The target is a helicase-associated domain-containing protein from Streptomycetaceae.

Target sequence: MVYCIEKLGRGSGAFERGVAALAQYKNRASSLTAPRSHVEHLEDRTEVKLGVFLSNTKSRRAKLTEDKLQALADLGLHWP

Starting nanobody, numbered sequentially along the chain: DVQLVESGGGLVHPGGSLRLSCAASGRTSSLKYMGWFRQAPGKDREFVAAIRLKYGLTYYADSVQGRFTISRDNDKNSVYLQMNSLKPEDTAVYYCAASVKYEKPGTDFPASYWGRGTQVTVSS

A model of the two together, with the target as the first chain:
Amino acid sequence: MVYCIEKLGRGSGAFERGVAALAQYKNRASSLTAPRSHVEHLEDRTEVKLGVFLSNTKSRRAKLTEDKLQALADLGLHWP
Amino acid sequence: DVQLVESGGGLVHPGGSLRLSCAASGRTSSLKYMGWFRQAPGKDREFVAAIRLKYGLTYYADSVQGRFTISRDNDKNSVYLQMNSLKPEDTAVYYCAASVKYEKPGTDFPASYWGRGTQVTVSS
Repeated sequence: MVYCIEKLGRGSGAFERGVAALAQYKNRASSLTAPRSHVEHLEDRTEVKLGVFLSNTKSRRAKLTEDKLQALADLGLHWP
Repeated sequence: DVQLVESGGGLVHPGGSLRLSCAASGRTSSLKYMGWFRQAPGKDREFVAAIRLKYGLTYYADSVQGRFTISRDNDKNSVYLQMNSLKPEDTAVYYCAASVKYEKPGTDFPASYWGRGTQVTVSS
């Protein structure tokens, strides 16, 4: 099996932080589903509202660039 | 075109460490992933690790998970493989690979470019 382990450096934008948080959550919880209220804490102590990120990304998916859609797909996140 | 040049291979004792480097040159702006495969004598080439250059997502084979770390320096168009806790089973030629396609790295990683390889030998 191939595991995705994400480590973001300085200069990260909001989408990059969301991807980092999703990758960390998936590795810990083995799930891509989180309550809307869920907050994920990255190793640099950044707080990411992962539940909000997932909800907003789903509702805005038609506006995401191909590279963003592929990054989410790499983590296993798809919408019918 | 893109050229990939590996360095850092060598001979180490079991439990030791090595750091491989791969520098990409040429039309590197089209690259989406860079990574490493390895091939031991008499075996098929196998996936080791890869990184998505834009977002830094990393991918590892189960056999190296927790021992190897892939990282990148986009300013130098380079990726690095830090190999710790090396075992005789890690002995192989290690190939840098790069892809221009949006496909998740794995055993079927569709590399567009390959390096020439660097030998890693783990032996007493």

Every structure and outcome here is a prediction, and none rests on a binding measurement.

## Variant 1: T58F/Y59R

With T58F/Y59R in CDR2, the modelled interface improves, making this variant the current lead. The starting nanobody cannot be placed reliably on the target. Now F58 forms a backbone hydrogen bond with C4, in a target strand, and lies against target C4, I5 and E6. R59 rests on target M1 and Y3 and hydrogen bonds to Y3. The pair may help CDR2 settle along the strand, but their contributions cannot be separated here.

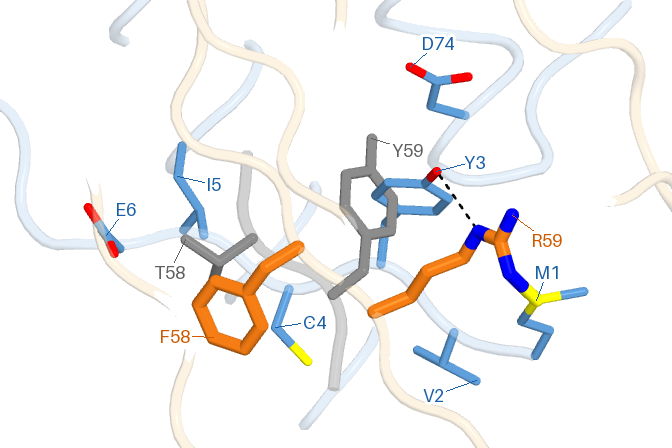
T58F/Y59R beside target M1 through E6 and D74, with old side chains gray, new ones orange and target residues blue. Dashes in these pictures mark polar contacts in a single prediction; some don't hold up in repeat predictions, and the text doesn't count them.

## Variant 2: K54H/F58L

Computed binding goes down with K54H/F58L in CDR2. In the current lead, K54 forms a salt bridge with target D67 and F58 covers the target strand; the variant has no dependable placement. Histidine is shorter than lysine and mostly uncharged, so a lost salt bridge is a plausible cause, although F58L may contribute.

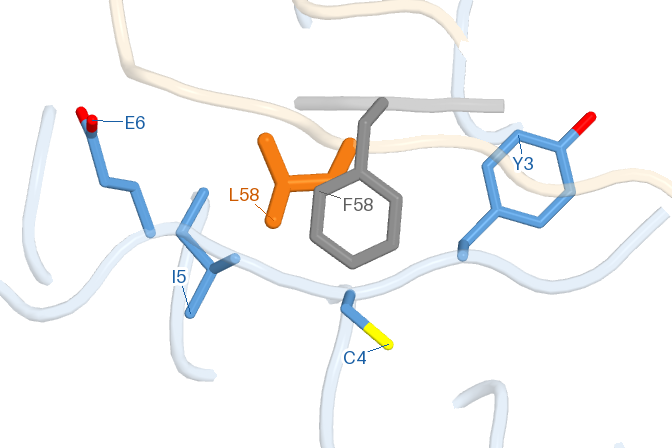
F58L beside target Y3, C4, I5 and E6.

## Variant 3: Y33H

Y33H in CDR1 makes the modelled interface deteriorate. Y33 touches target Y3 and D74 and hydrogen bonds to D74, whereas histidine leaves the complex uncertain. Its smaller ring probably cannot span the same distance between the target's strand and helix.

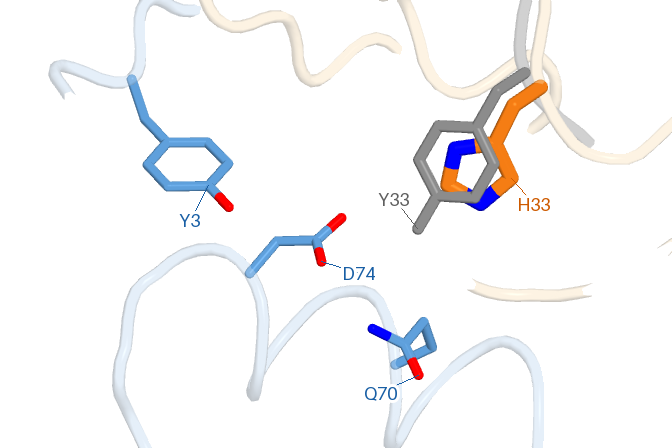
Y33H near target Y3, Q70 and D74.

## Variant 4: Y55F/F58I/E103G

Y55F/F58I/E103G, spanning CDR2 and CDR3, leaves computed binding about the same, and the current lead stays. F55 loses tyrosine's hydrogen bond to target D67 but packs against D67 and K68. I58 keeps the backbone bond to target C4, while G103 gives up glutamate's contacts with target Y3 and Q70. Elsewhere, binder F47 and R52 gain packing as L57 and R59 lose contacts, so gains and losses may cancel.

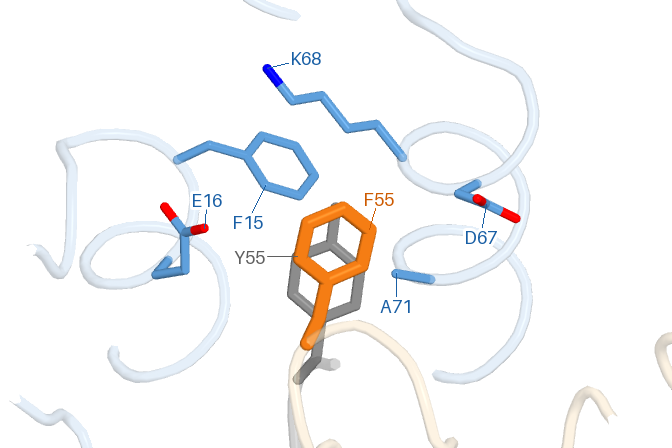
Y55F among target F15, E16, D67, K68 and A71.

## Variant 5: F58T

Restoring the starting threonine with F58T changes computed binding little, and the current lead keeps F58. The ring's packing on target C4, I5 and E6 disappears, but the backbone bond to C4 survives. The aromatic ring therefore seems dispensable. Because this variant differs from the start only by Y59R, it points to arginine as the main source of the first improvement.

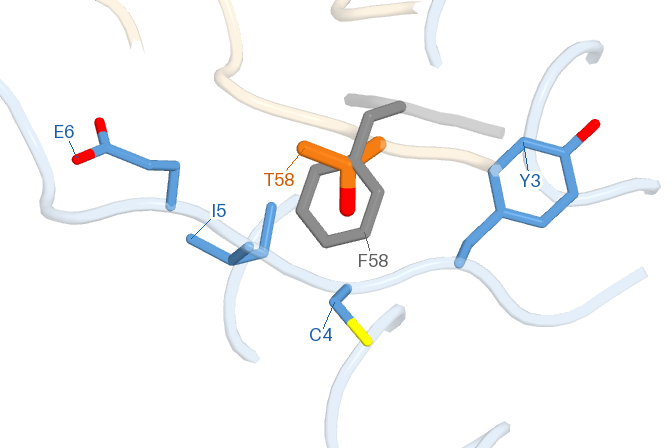
F58T alongside target Y3, C4, I5 and E6.

## Variant 6: Y102M

The modelled interface deteriorates when CDR3 carries Y102M. Y102 lies across E66, D67 and Q70 on a target helix, and with methionine no trustworthy arrangement emerges. A broad ring with a polar tip probably suits this polar surface better than a flexible nonpolar chain.

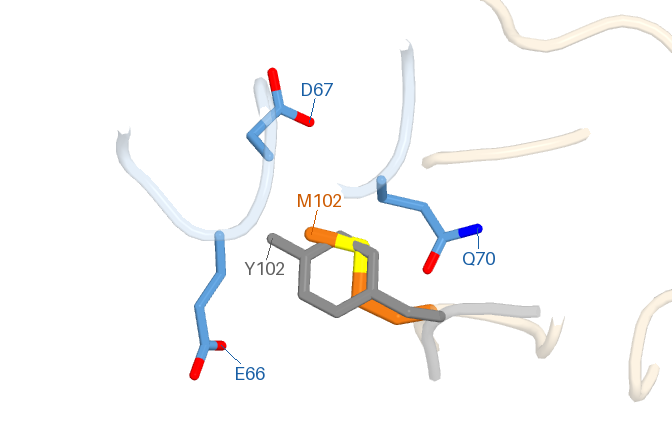
Y102M facing target E66, D67 and Q70.

## Variant 7: F58I/E103G/T107H

Computed binding goes up with F58I/E103G/T107H, which becomes the current lead. I58 retains the backbone bond to target C4 and packs against C4 and E6. In CDR3, G103 loses glutamate's hydrogen bonds to target Y3 and Q70, and H107, like threonine, only grazes target M1.

Binder F47, I51 and R52 gain packing on target M1, E6 and Q70, respectively, although Y55 and R59 lose hydrogen bonds. Glycine may let the nanobody settle differently, but no mutation is isolated, and F58I/E103G brings no gain alongside Y55F in variant 4.

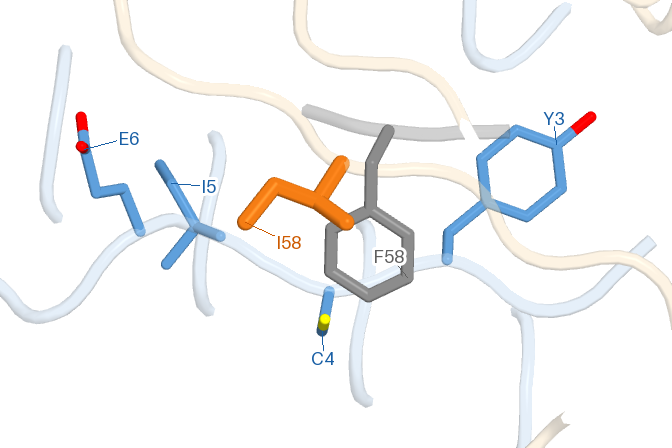
F58I next to target Y3, C4, I5 and E6.

## Variant 8: Y55F/Y102L/D108S

With Y55F/Y102L/D108S, computed binding goes down. F55 keeps all of tyrosine's neighbours. L102 still touches target E66 and Q70 but loses the hydrogen bond to D67, and S108 in CDR3 gives up only a marginal contact with target M1. Binder R52 also loses its salt bridge to target D74. These polar losses may explain the decline, though no single mutation can be blamed.

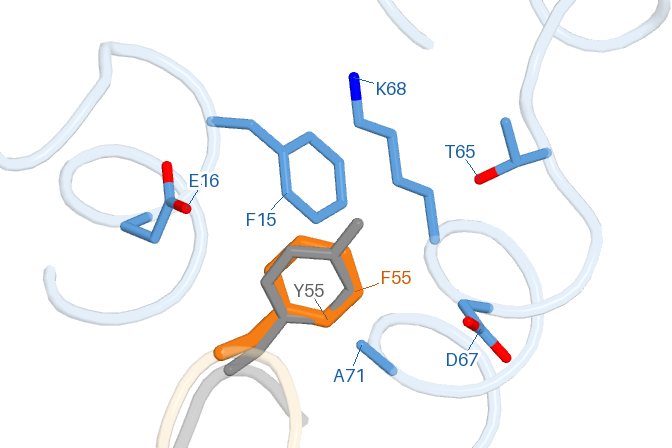
Y55F surrounded by target F15, E16, T65, D67, K68 and A71.

## Variant 9: R52L

The modelled interface improves with R52L in CDR2, and the mutation joins the current lead. Arginine forms salt bridges with target D67 and D74 and a hydrogen bond to the D67 backbone. Leucine keeps only the packing on target Q70 and A71.

Around it, binder Y33 gains a hydrogen bond to target Q70, Y55 regains its bond to target D67, and L57 reaches target A71, while some other contacts lapse. A compact nonpolar residue may let its neighbours fit the helix better. Salt bridges do not always repay the cost of stripping water from their charges.

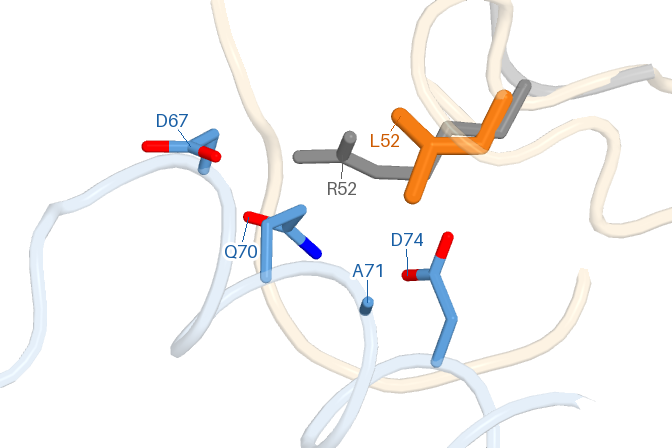
R52L opposite target D67, Q70, A71 and D74.

## Variant 10: K54Q/K104Y

K54Q/K104Y sends computed binding sharply down. Neutral Q54 loses lysine's salt bridge and packing with target D67, hardly reaching it. Position 104 in CDR3 only brushes target Q70 with either residue, but binder L52 loses its packing there. The missing charge at 54 is a likely cause, with K104Y possibly adding an indirect effect.

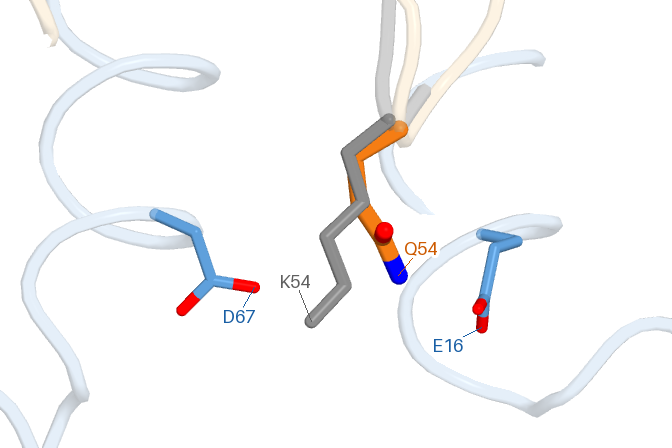
K54Q near target E16 and D67.

## Variant 11: G56N

G56N in CDR2 leaves the modelled interface about as good as before and is not kept. Glycine's backbone hydrogen bond with target E6 gives way to packing against that residue, and the binder's framework R72 loses its salt bridge to E6. The new packing may offset these losses.

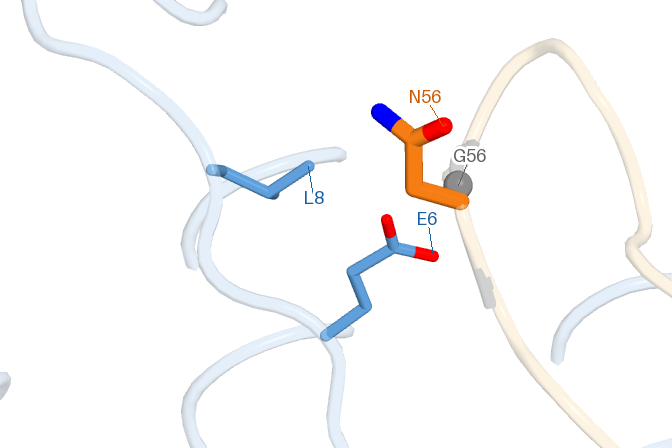
G56N beside target E6 and L8.

## Variant 12: G56S

Computed binding holds roughly steady with G56S, so the current lead retains glycine. Serine preserves the backbone bond to target E6 and adds packing, but binder R72 again loses its salt bridge. Small polar side chains appear tolerated here without offering a net benefit.

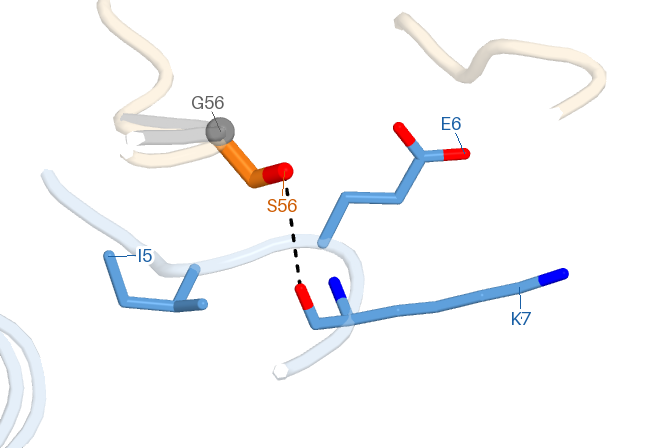
G56S beside target I5, E6 and K7.

## Variant 13: Y55F

With Y55F alone, computed binding goes up, giving a new current lead. Either ring sits among target F15, E16, D67, K68 and A71, between helices, and only the hydrogen bond to D67 is lost. Tyrosine's hydroxyl may cost more to bury than that bond returns. Variants 4 and 8 include the same mutation without a gain, suggesting that companion mutations or the earlier background, with R52, obscure its benefit.

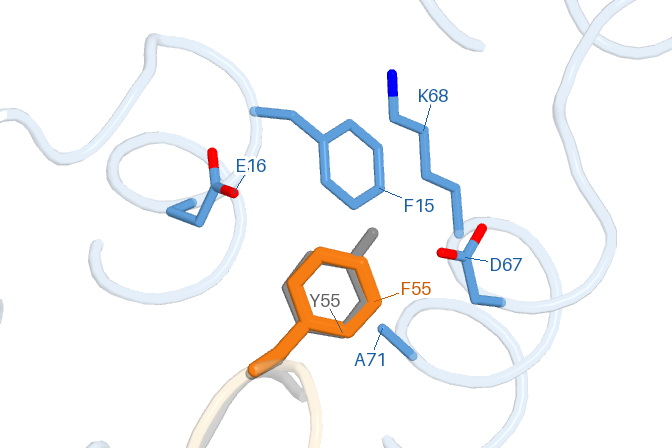
Y55F amid target F15, E16, D67, K68 and A71.

## Variant 14: L52M/L57F

The modelled interface deteriorates greatly with L52M/L57F in CDR2. M52 keeps target A71 but trades Q70 for D67. F57 keeps target I5 and A71, loses L75 and reaches E16 and V19. Although new contacts appear at target C4 and E6, binder F55 loses target A71. The longer or bulkier replacements may disturb the close fit around that alanine.

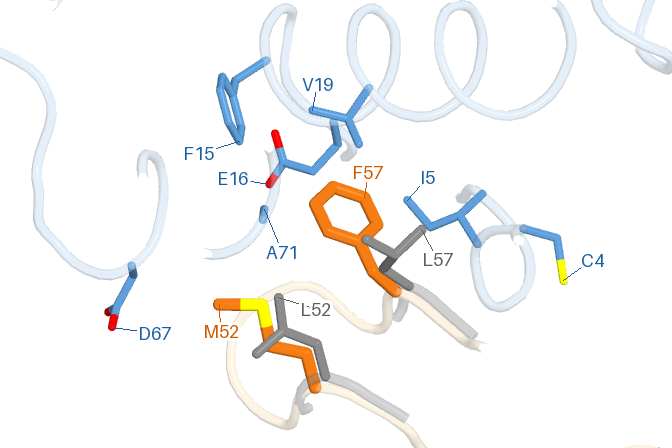
L52M/L57F with target C4, I5, F15, E16, V19, D67 and A71.

## Variant 15: K104G

K104G in CDR3 brings computed binding down. Lysine has no persistent target contact and glycine merely skims target Q70, so direct contacts do not explain the result. Binder L52 loses its packing on Q70, as in variant 10, hinting that position 104 acts through the shape of the loop.

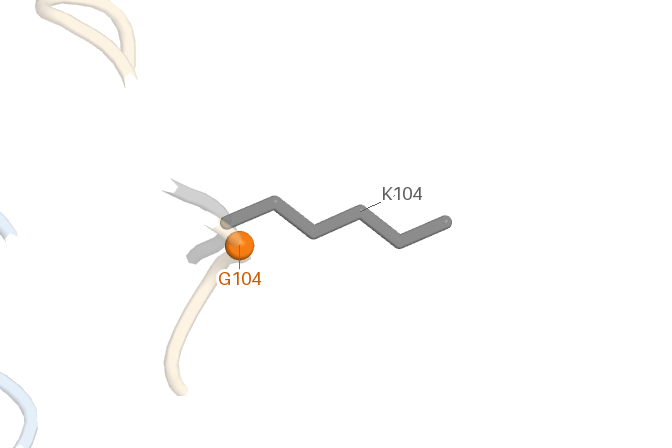
K104G, with no target residue near enough to be drawn.

## Variant 16: L52F/I58F

Computed binding goes down steeply with L52F/I58F. F52 retains target Q70 and A71 and adds D67, while F58 has the same partners as isoleucine. No lost contact accounts for the drop. Since earlier leads accommodate F58, crowding by the rigid ring at 52 is the likelier explanation, though it is not tested alone.

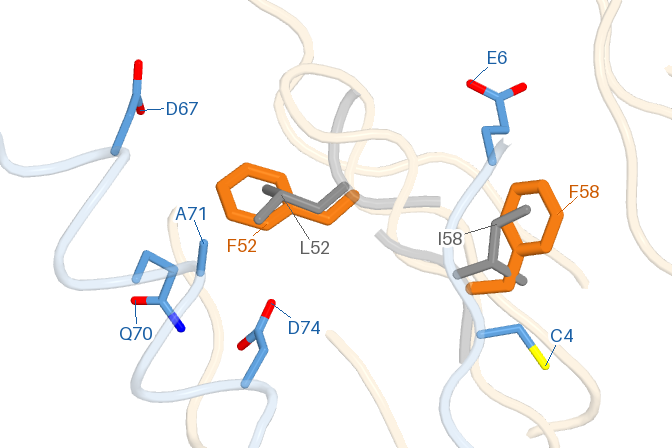
L52F/I58F with target C4, E6, D67, Q70, A71 and D74.

## Variant 17: R59K/Y102T/G103N

With R59K/Y102T/G103N, the modelled interface deteriorates. K59 preserves the packing on target M1 and Y3. The smaller T102 keeps target Q70 but loses E66 and D67, and N103 lacks the backbone hydrogen bond that glycine makes to Q70 in the current lead. Binder K54 loses its salt bridge to target D67. New contacts, including a salt bridge from binder K32 to target E66, apparently fail to compensate.

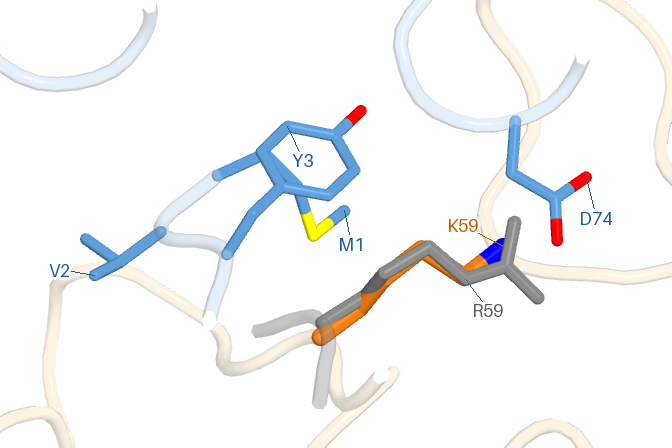
R59K near target M1, V2, Y3 and D74.

## The final design and what the predictions favor

Variant 13 is the best overall, carrying R52L/Y55F/T58I/Y59R/E103G/T107H relative to the start. Its computed binding is far higher than the starting nanobody's, and its interface is predicted with moderate confidence.

Final sequence: DVQLVESGGGLVHPGGSLRLSCAASGRTSSLKYMGWFRQAPGKDREFVAAILLKFGLIRYADSVQGRFTISRDNDKNSVYLQMNSLKPEDTAVYYCAASVKYGKPGHDFPASYWGRGTQVTVSS

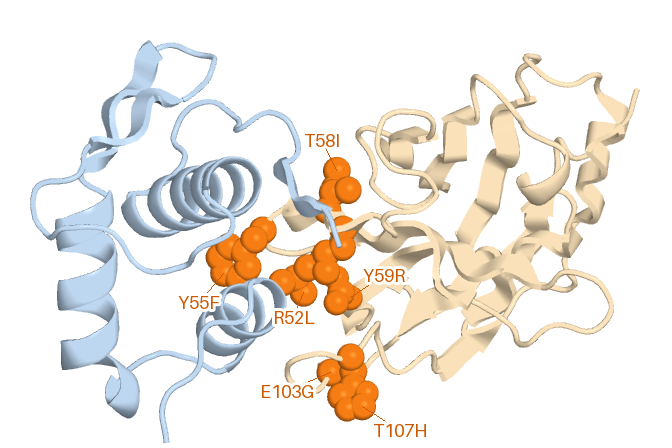
The whole final complex, with the target pale blue, the binder pale orange and side chains that differ from the start as orange spheres.

The predictions favor a binder that pairs with the target's N-terminal strand, with backbone bonds from binder G56, I58 and Y60 to target E6, C4 and V2. Side chains at 56 and 58 have some freedom, while arginine is preferred to tyrosine at 59, against target M1 and Y3.

On the target helices, they favor nonpolar packing around A71, supplied by binder L52, F55 and L57. Polar groups border this cluster: binder K54 offers a positive charge to target D67, Y33 hydrogen bonds to target Q70 and D74, and Y102 covers target E66, D67 and Q70. Binder G103 and K104 are worth retaining, possibly for loop shape.

The models argue against side chains larger than leucine at 52, and against shrinking the tyrosines at 33 and 102. On evidence from combined mutations only, they also disfavor extra bulk at 57 and loss of the charge at 54.